The binder covers a helical surface on a helix-turn-helix domain-containing protein from Niabella. One stretch of this surface is rich in glutamate and aspartate, and beside it lies another with leucines, an isoleucine and a few charged side chains. The binder is a nanobody, numbered sequentially along its chain rather than by an antibody scheme.

Target sequence: MKYFRTQLHLSQRELAAFLGISQSLLSMYEKDLRELPAGASLKLSQLQLQLQQFQRQKPAPDPKRSLHTQKSMLKLEKLLNRQILKAENDAERLGDVLDKMKEQQKQLELKLAFIKRLMEKDGPWPEDMSWMRNTALDARADLDGCDTAQQQPVIYKLLLLKAKLEVARQMQEIVKNNYRENRRRRVCED

Starting nanobody: QVQLQESGGGTVQPGGSLKLSCSAAPELFILLQSIGWFRQAPGQEREFVAGIKLISRTTYYADSVKGRFTISRDNAMNAVYLQMNSVKAEDTAVYYCAASFSGKWLGDGGEYSYWGQGTQVTVSS

All structures and binding effects here are computed, not measured. Each step makes replacements in the parent, the best design so far, and is compared with it. Replaced residues are always the binder's, and the partners they contact are the target's.

Changing leucine 31 to valine and glycine 103 to lysine reduces predicted binding. In the parent, Leu31 in CDR1 rests against the target's Leu98 and Ile155, while the backbone of Gly103 in CDR3 hydrogen-bonds to Asp96. The variant cannot be placed reliably, and either replacement could be responsible.

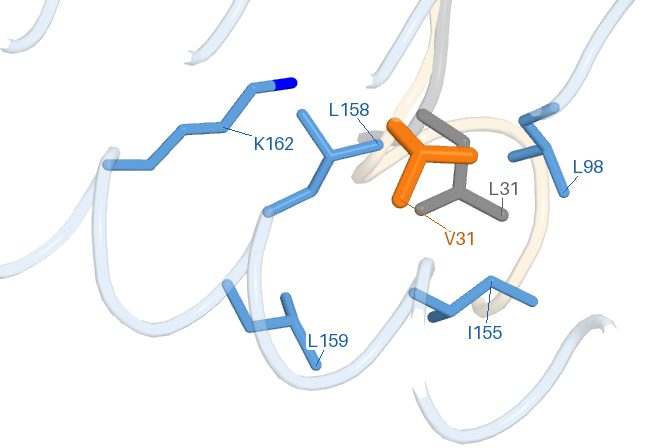
Leucine 31 to valine near target Leu98 and Ile155, with the old side chain gray, the new one orange and target residues blue. Each close-up shows one of several predicted models, with close polar atoms joined by dashes; the text goes by what most predictions agree on, which may be fewer bonds.

With phenylalanine 101 to aspartate, the design scores below the parent. This CDR3 ring lies against Asp99 and Lys102 of the target. No dependable pose emerges, but aspartate plausibly gives up that packing while bringing a negative charge close to Asp99.

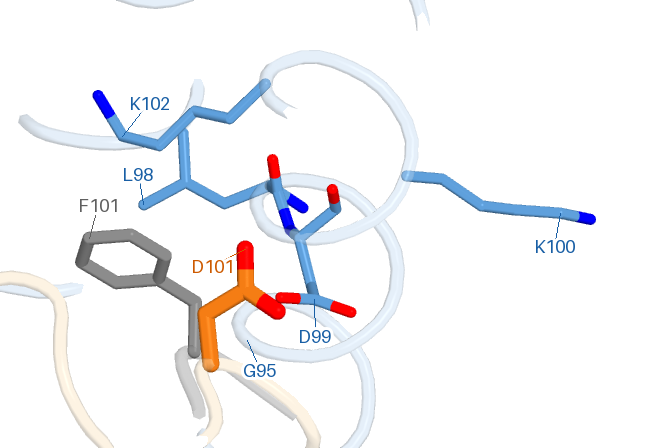
Phenylalanine 101 to aspartate, overlaid on the parent's pose near target Asp99 and Lys102.

Isoleucine 55 to phenylalanine plus serine 102 to tyrosine has a negative predicted effect. Ile55 in CDR2 nestles against Glu88 and Lys162, and Ser102 in CDR3 hydrogen-bonds to Asp96. Either ring might crowd its site, though the variant's placement is too uncertain to tell.

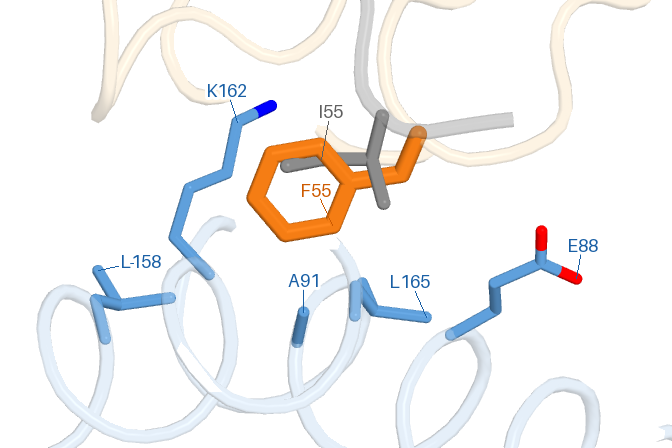
Isoleucine 55 to phenylalanine near target Glu88 and Lys162.

Serine 102 to asparagine, on its own, reduces predicted binding. The serine touches Asp99 as well as bonding to Asp96. Asparagine can also donate hydrogen bonds, so size or geometry may be the problem, but there is no trustworthy pose to check.

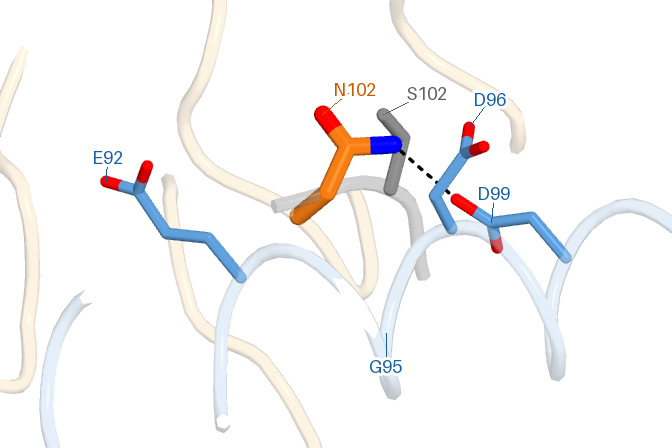
Serine 102 to asparagine near target Asp96 and Asp99.

The next step, leucine 31 to tyrosine with serine 102 to histidine, scores below the parent. It puts rings at both the hydrophobic Ile155 contact and the polar Asp96 contact. The binding mode is unresolved, and the two effects cannot be separated.

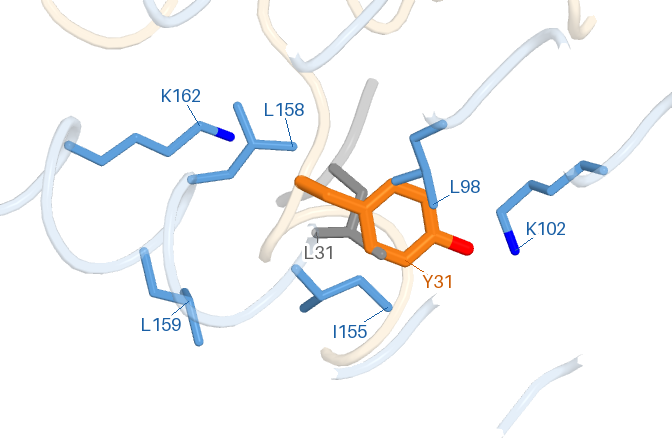
Leucine 31 to tyrosine near target Leu98 and Ile155.

For serine 56 to arginine, predicted binding is greatly improved. The CDR2 serine only grazes Glu88 and Arg169. Arginine lies along Glu88 and Glu92, forms salt bridges with both and hydrogen-bonds to Asn89, while the binder's Arg57 now leans on Arg169. A long, positive side chain appears well matched to this acidic patch, and the variant becomes the parent.

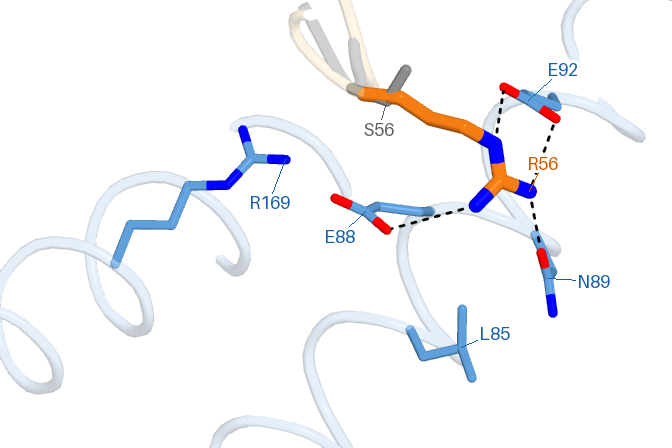
Serine 56 to arginine near target Glu88, Asn89 and Glu92.

Glutamine 33 to aspartate together with glycine 103 to serine scores above the parent, and both are kept. In CDR1, Asp33 trades a hydrogen bond to the Ala91 backbone for a seemingly unfavorable spot near Glu92. Ser103 retains the backbone bond to Asp96 and adds contact with Glu92. The binder's Ile55 also reaches Glu92, Phe101 reaches Leu98, and the Leu32 backbone bonds to Lys162. The closer fit may outweigh the repulsion, though neither replacement can be credited alone.

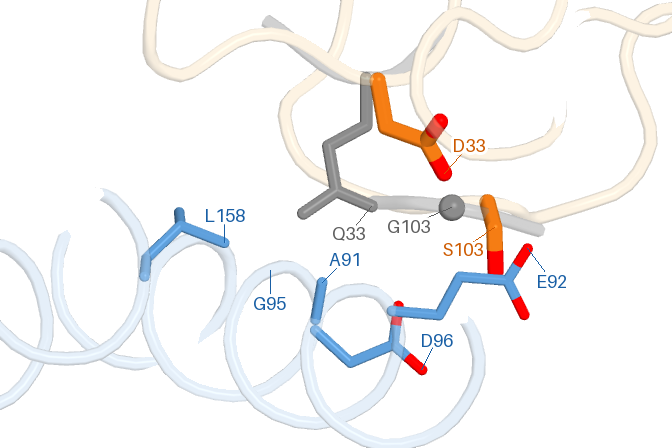
Glutamine 33 to aspartate and glycine 103 to serine near target Ala91, Glu92 and Asp96.

Isoleucine 55 to valine has a strongly negative predicted effect. By now the isoleucine touches Glu88, Ala91, Glu92 and Lys162, with a backbone bond to Arg169. Losing one carbon leaves no reliable pose, suggesting that this site needs filling precisely.

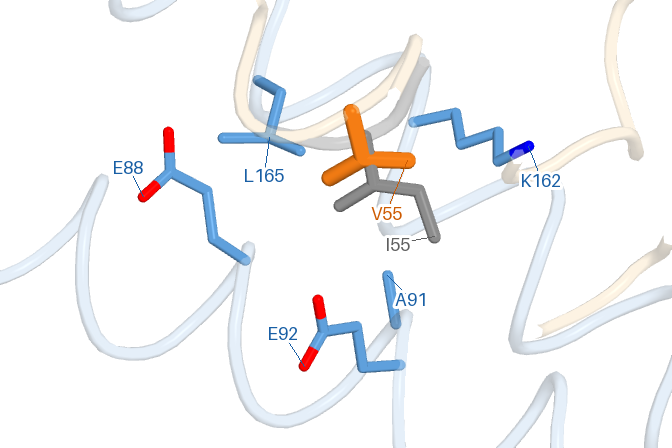
Isoleucine 55 to valine near target Glu88, Ala91, Glu92 and Lys162.

Pairing isoleucine 55 to valine with serine 34 to glycine scores far below the parent. Position 34 in CDR1 has no stable partner either way. Valine holds on to Glu88 and Arg169 but loses Ala91, Glu92 and Lys162, and the binder's Leu31 and Phe101 lose hydrophobic contacts. New hydrogen bonds from Ser103 apparently cannot compensate.

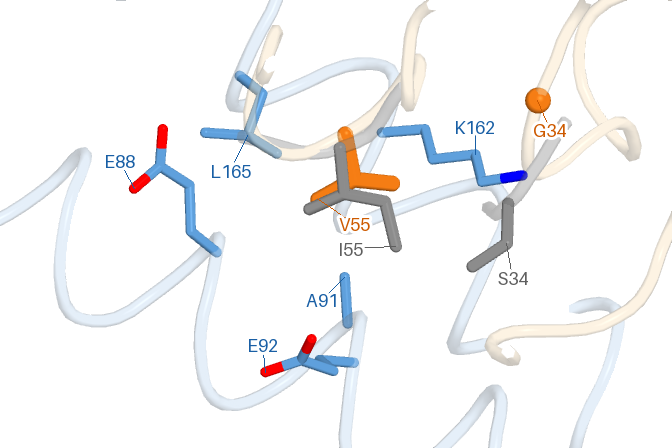
Isoleucine 55 to valine and serine 34 to glycine, with target Ala91, Glu92 and Lys162.

Predicted binding is sharply reduced by leucine 31 to aspartate with serine 102 to aspartate. One carboxylate replaces packing against Ile155 and Leu159, and the other enters a site beside Asp96 and Asp99. Both look chemically mismatched, although no credible pose confirms it.

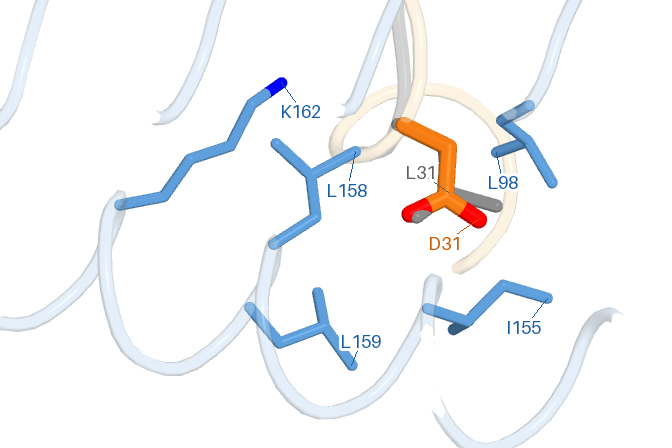
Leucine 31 to aspartate, overlaid on the parent's pose near target Ile155 and Leu159.

With isoleucine 30 to methionine and serine 103 to threonine, the predicted effect is strongly negative. Met30 in CDR1 preserves the Leu159 contact and the backbone bond to Lys162. Thr103 loses its bond to Asp96 and only brushes Glu92, while the binder's Ser102 lets go of both aspartates. Threonine's branching may disturb the loop, but it is not tested alone.

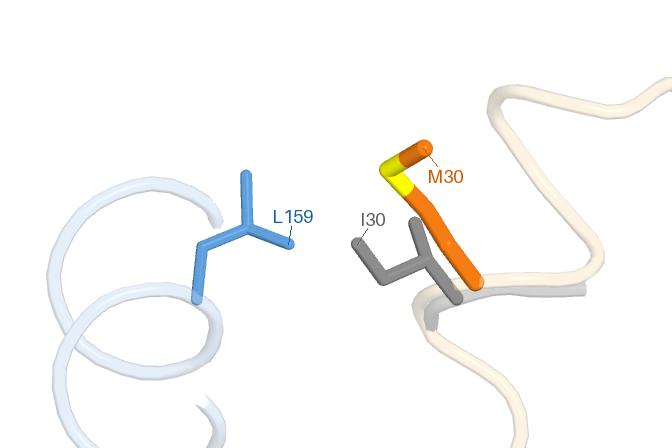
Isoleucine 30 to methionine beside target Leu159.

Aspartate 33 to asparagine with leucine 106 to valine improves predicted binding, giving a new parent. The neutral amide hydrogen-bonds to Glu92 where like charges previously met. The binder's Ser103 gains a bond to Asp96, while Ser102 and Ser113 lose theirs to Asp96 and Asp99. Position 106 in CDR3 makes no lasting contact, so charge relief is the likelier explanation, though unproven.

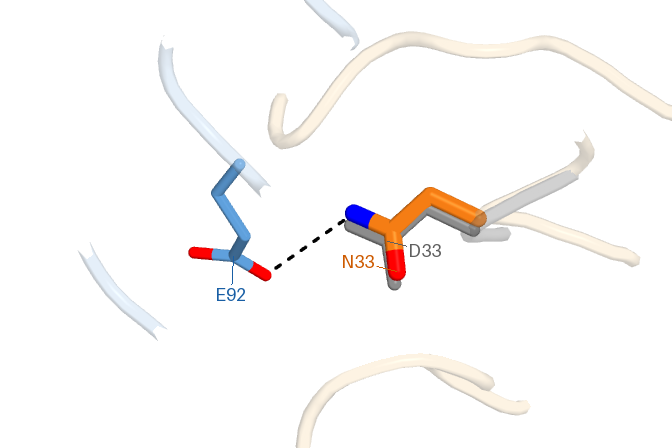
Aspartate 33 to asparagine beside target Glu92.

Leucine 32 to tyrosine plus serine 103 to asparagine scores below this parent. Tyr32 keeps the backbone bond to Lys162. Asn103 switches its side-chain bond from Asp96 to Glu92, and the binder's Asn33 loses Glu92, so the two amides may be competing.

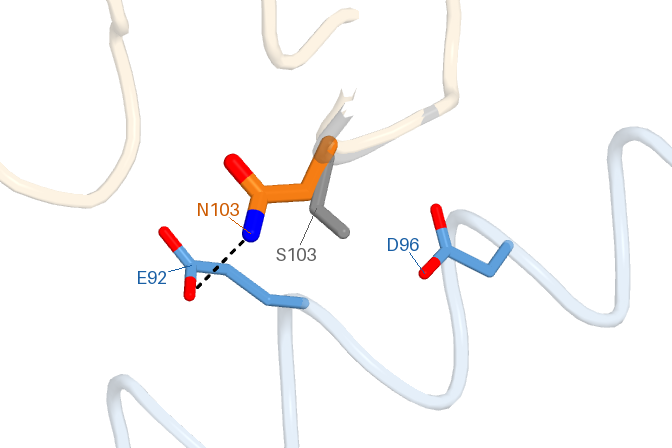
Serine 103 to asparagine near target Glu92 and Asp96.

The predicted effect of arginine 57 to tyrosine with serine 103 to histidine is strongly negative. In CDR2, Tyr57 hydrogen-bonds to Arg169 and removes a like-charge pairing, but forfeits a salt bridge to Glu166. His103 keeps the Asp96 bonds, yet the binder's Asn33 loses Glu92 and Ile55 loses Lys162. Either replacement could carry the cost.

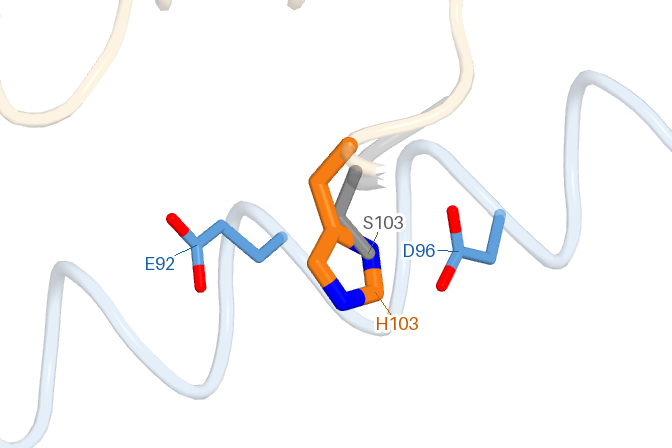
Serine 103 to histidine near target Glu92 and Asp96.

Serine 102 to tryptophan greatly reduces predicted binding. The serine now sits only lightly against the target, whereas the indole presses on Glu92, Gly95 and Asp99. The binder's Leu31, Asn33 and Phe101 each lose a partner, as if the added bulk props the interface open.

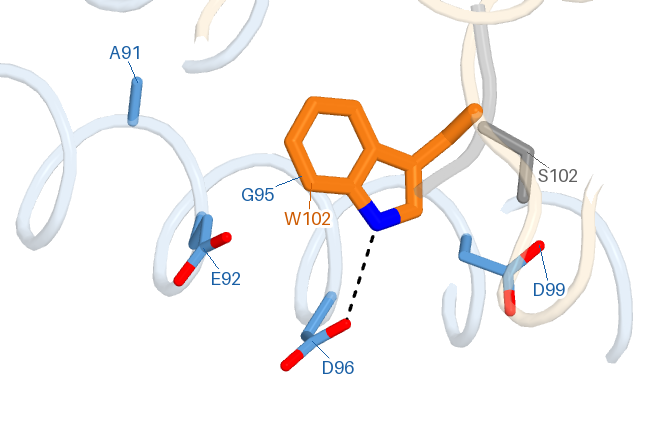
Serine 102 to tryptophan near target Glu92, Gly95 and Asp99, with the parent overlaid on the new pose.

Phenylalanine 101 to leucine with tyrosine 114 to lysine scores far below the parent. The phenylalanine spans Gly95, Leu98, Asp99 and Lys102, while Tyr114 in CDR3 just skims Lys102. Neither new residue holds a contact, and the binder shifts, gaining some polar bonds but losing its grip on Ile155 and part of its hold on Glu92. The missing Phe101 ring is a plausible cause.

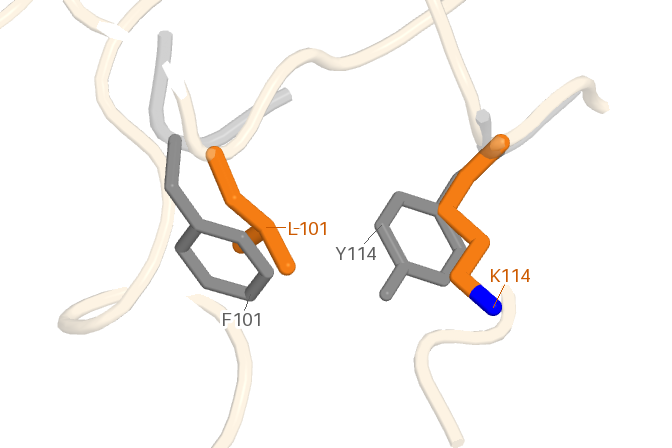
Phenylalanine 101 to leucine and tyrosine 114 to lysine, with the parent overlaid on the new pose.

After isoleucine 30 to phenylalanine, predicted binding is essentially unchanged, and the parent stays. The ring maintains the Leu159 contact and the backbone bond to Lys162. Its extra packing on that lysine brings no evident benefit.

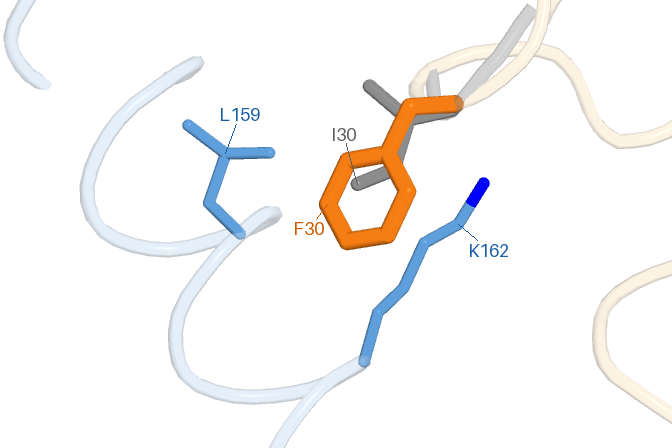
Isoleucine 30 to phenylalanine near target Leu159 and Lys162.

Leucine 31 to threonine with serine 113 to alanine scores about level with the parent and is not adopted. Thr31 keeps Ile155 but loses Leu159, and Ala113 in CDR3 drops a faint contact with Asp99. Both lost contacts seem dispensable here.

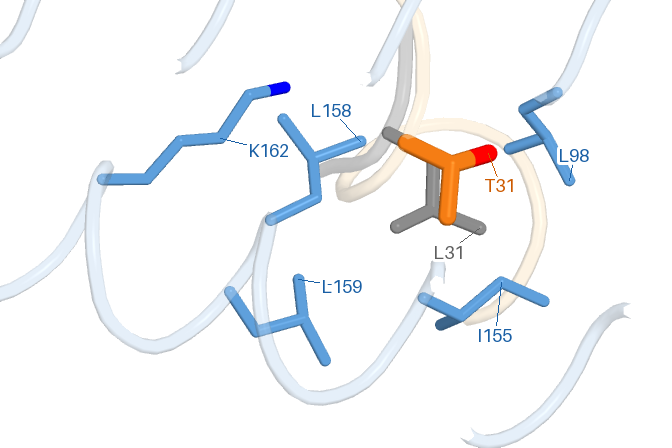
Leucine 31 to threonine near target Ile155 and Leu159.

The best design therefore carries Asn33, Arg56, Ser103 and Val106. It scores far above the starting nanobody, and its interface is modelled with confidence.

Final sequence: QVQLQESGGGTVQPGGSLKLSCSAAPELFILLNSIGWFRQAPGQEREFVAGIKLIRRTTYYADSVKGRFTISRDNAMNAVYLQMNSVKAEDTAVYYCAASFSSKWVGDGGEYSYWGQGTQVTVSS

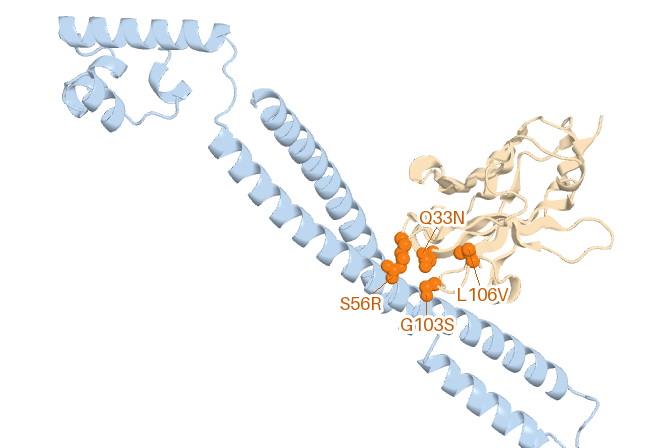
The whole final complex, with the target pale blue, the binder pale orange and side chains that differ from the start as orange spheres.

For this target, the predictions favor arginine at binder position 56 to engage Glu88 and Glu92, isoleucine at 55 to fill the site by Ala91 and Lys162, and phenylalanine at 101 to cover Leu98 and its neighbors. They favor serines at 102 and 103 beside Asp96, a neutral amide at 33 facing Glu92, and keeping Arg57 near Glu166, although the evidence for 33, 57 and 103 comes from paired replacements. Positions 30 and 31 supply packing against Leu159 and Ile155, and tolerate phenylalanine and threonine respectively. The predictions argue against shortening Ile55, losing the ring at 101, enlarging Ser102, or adding negative charge beside the target's Asp96 and Asp99.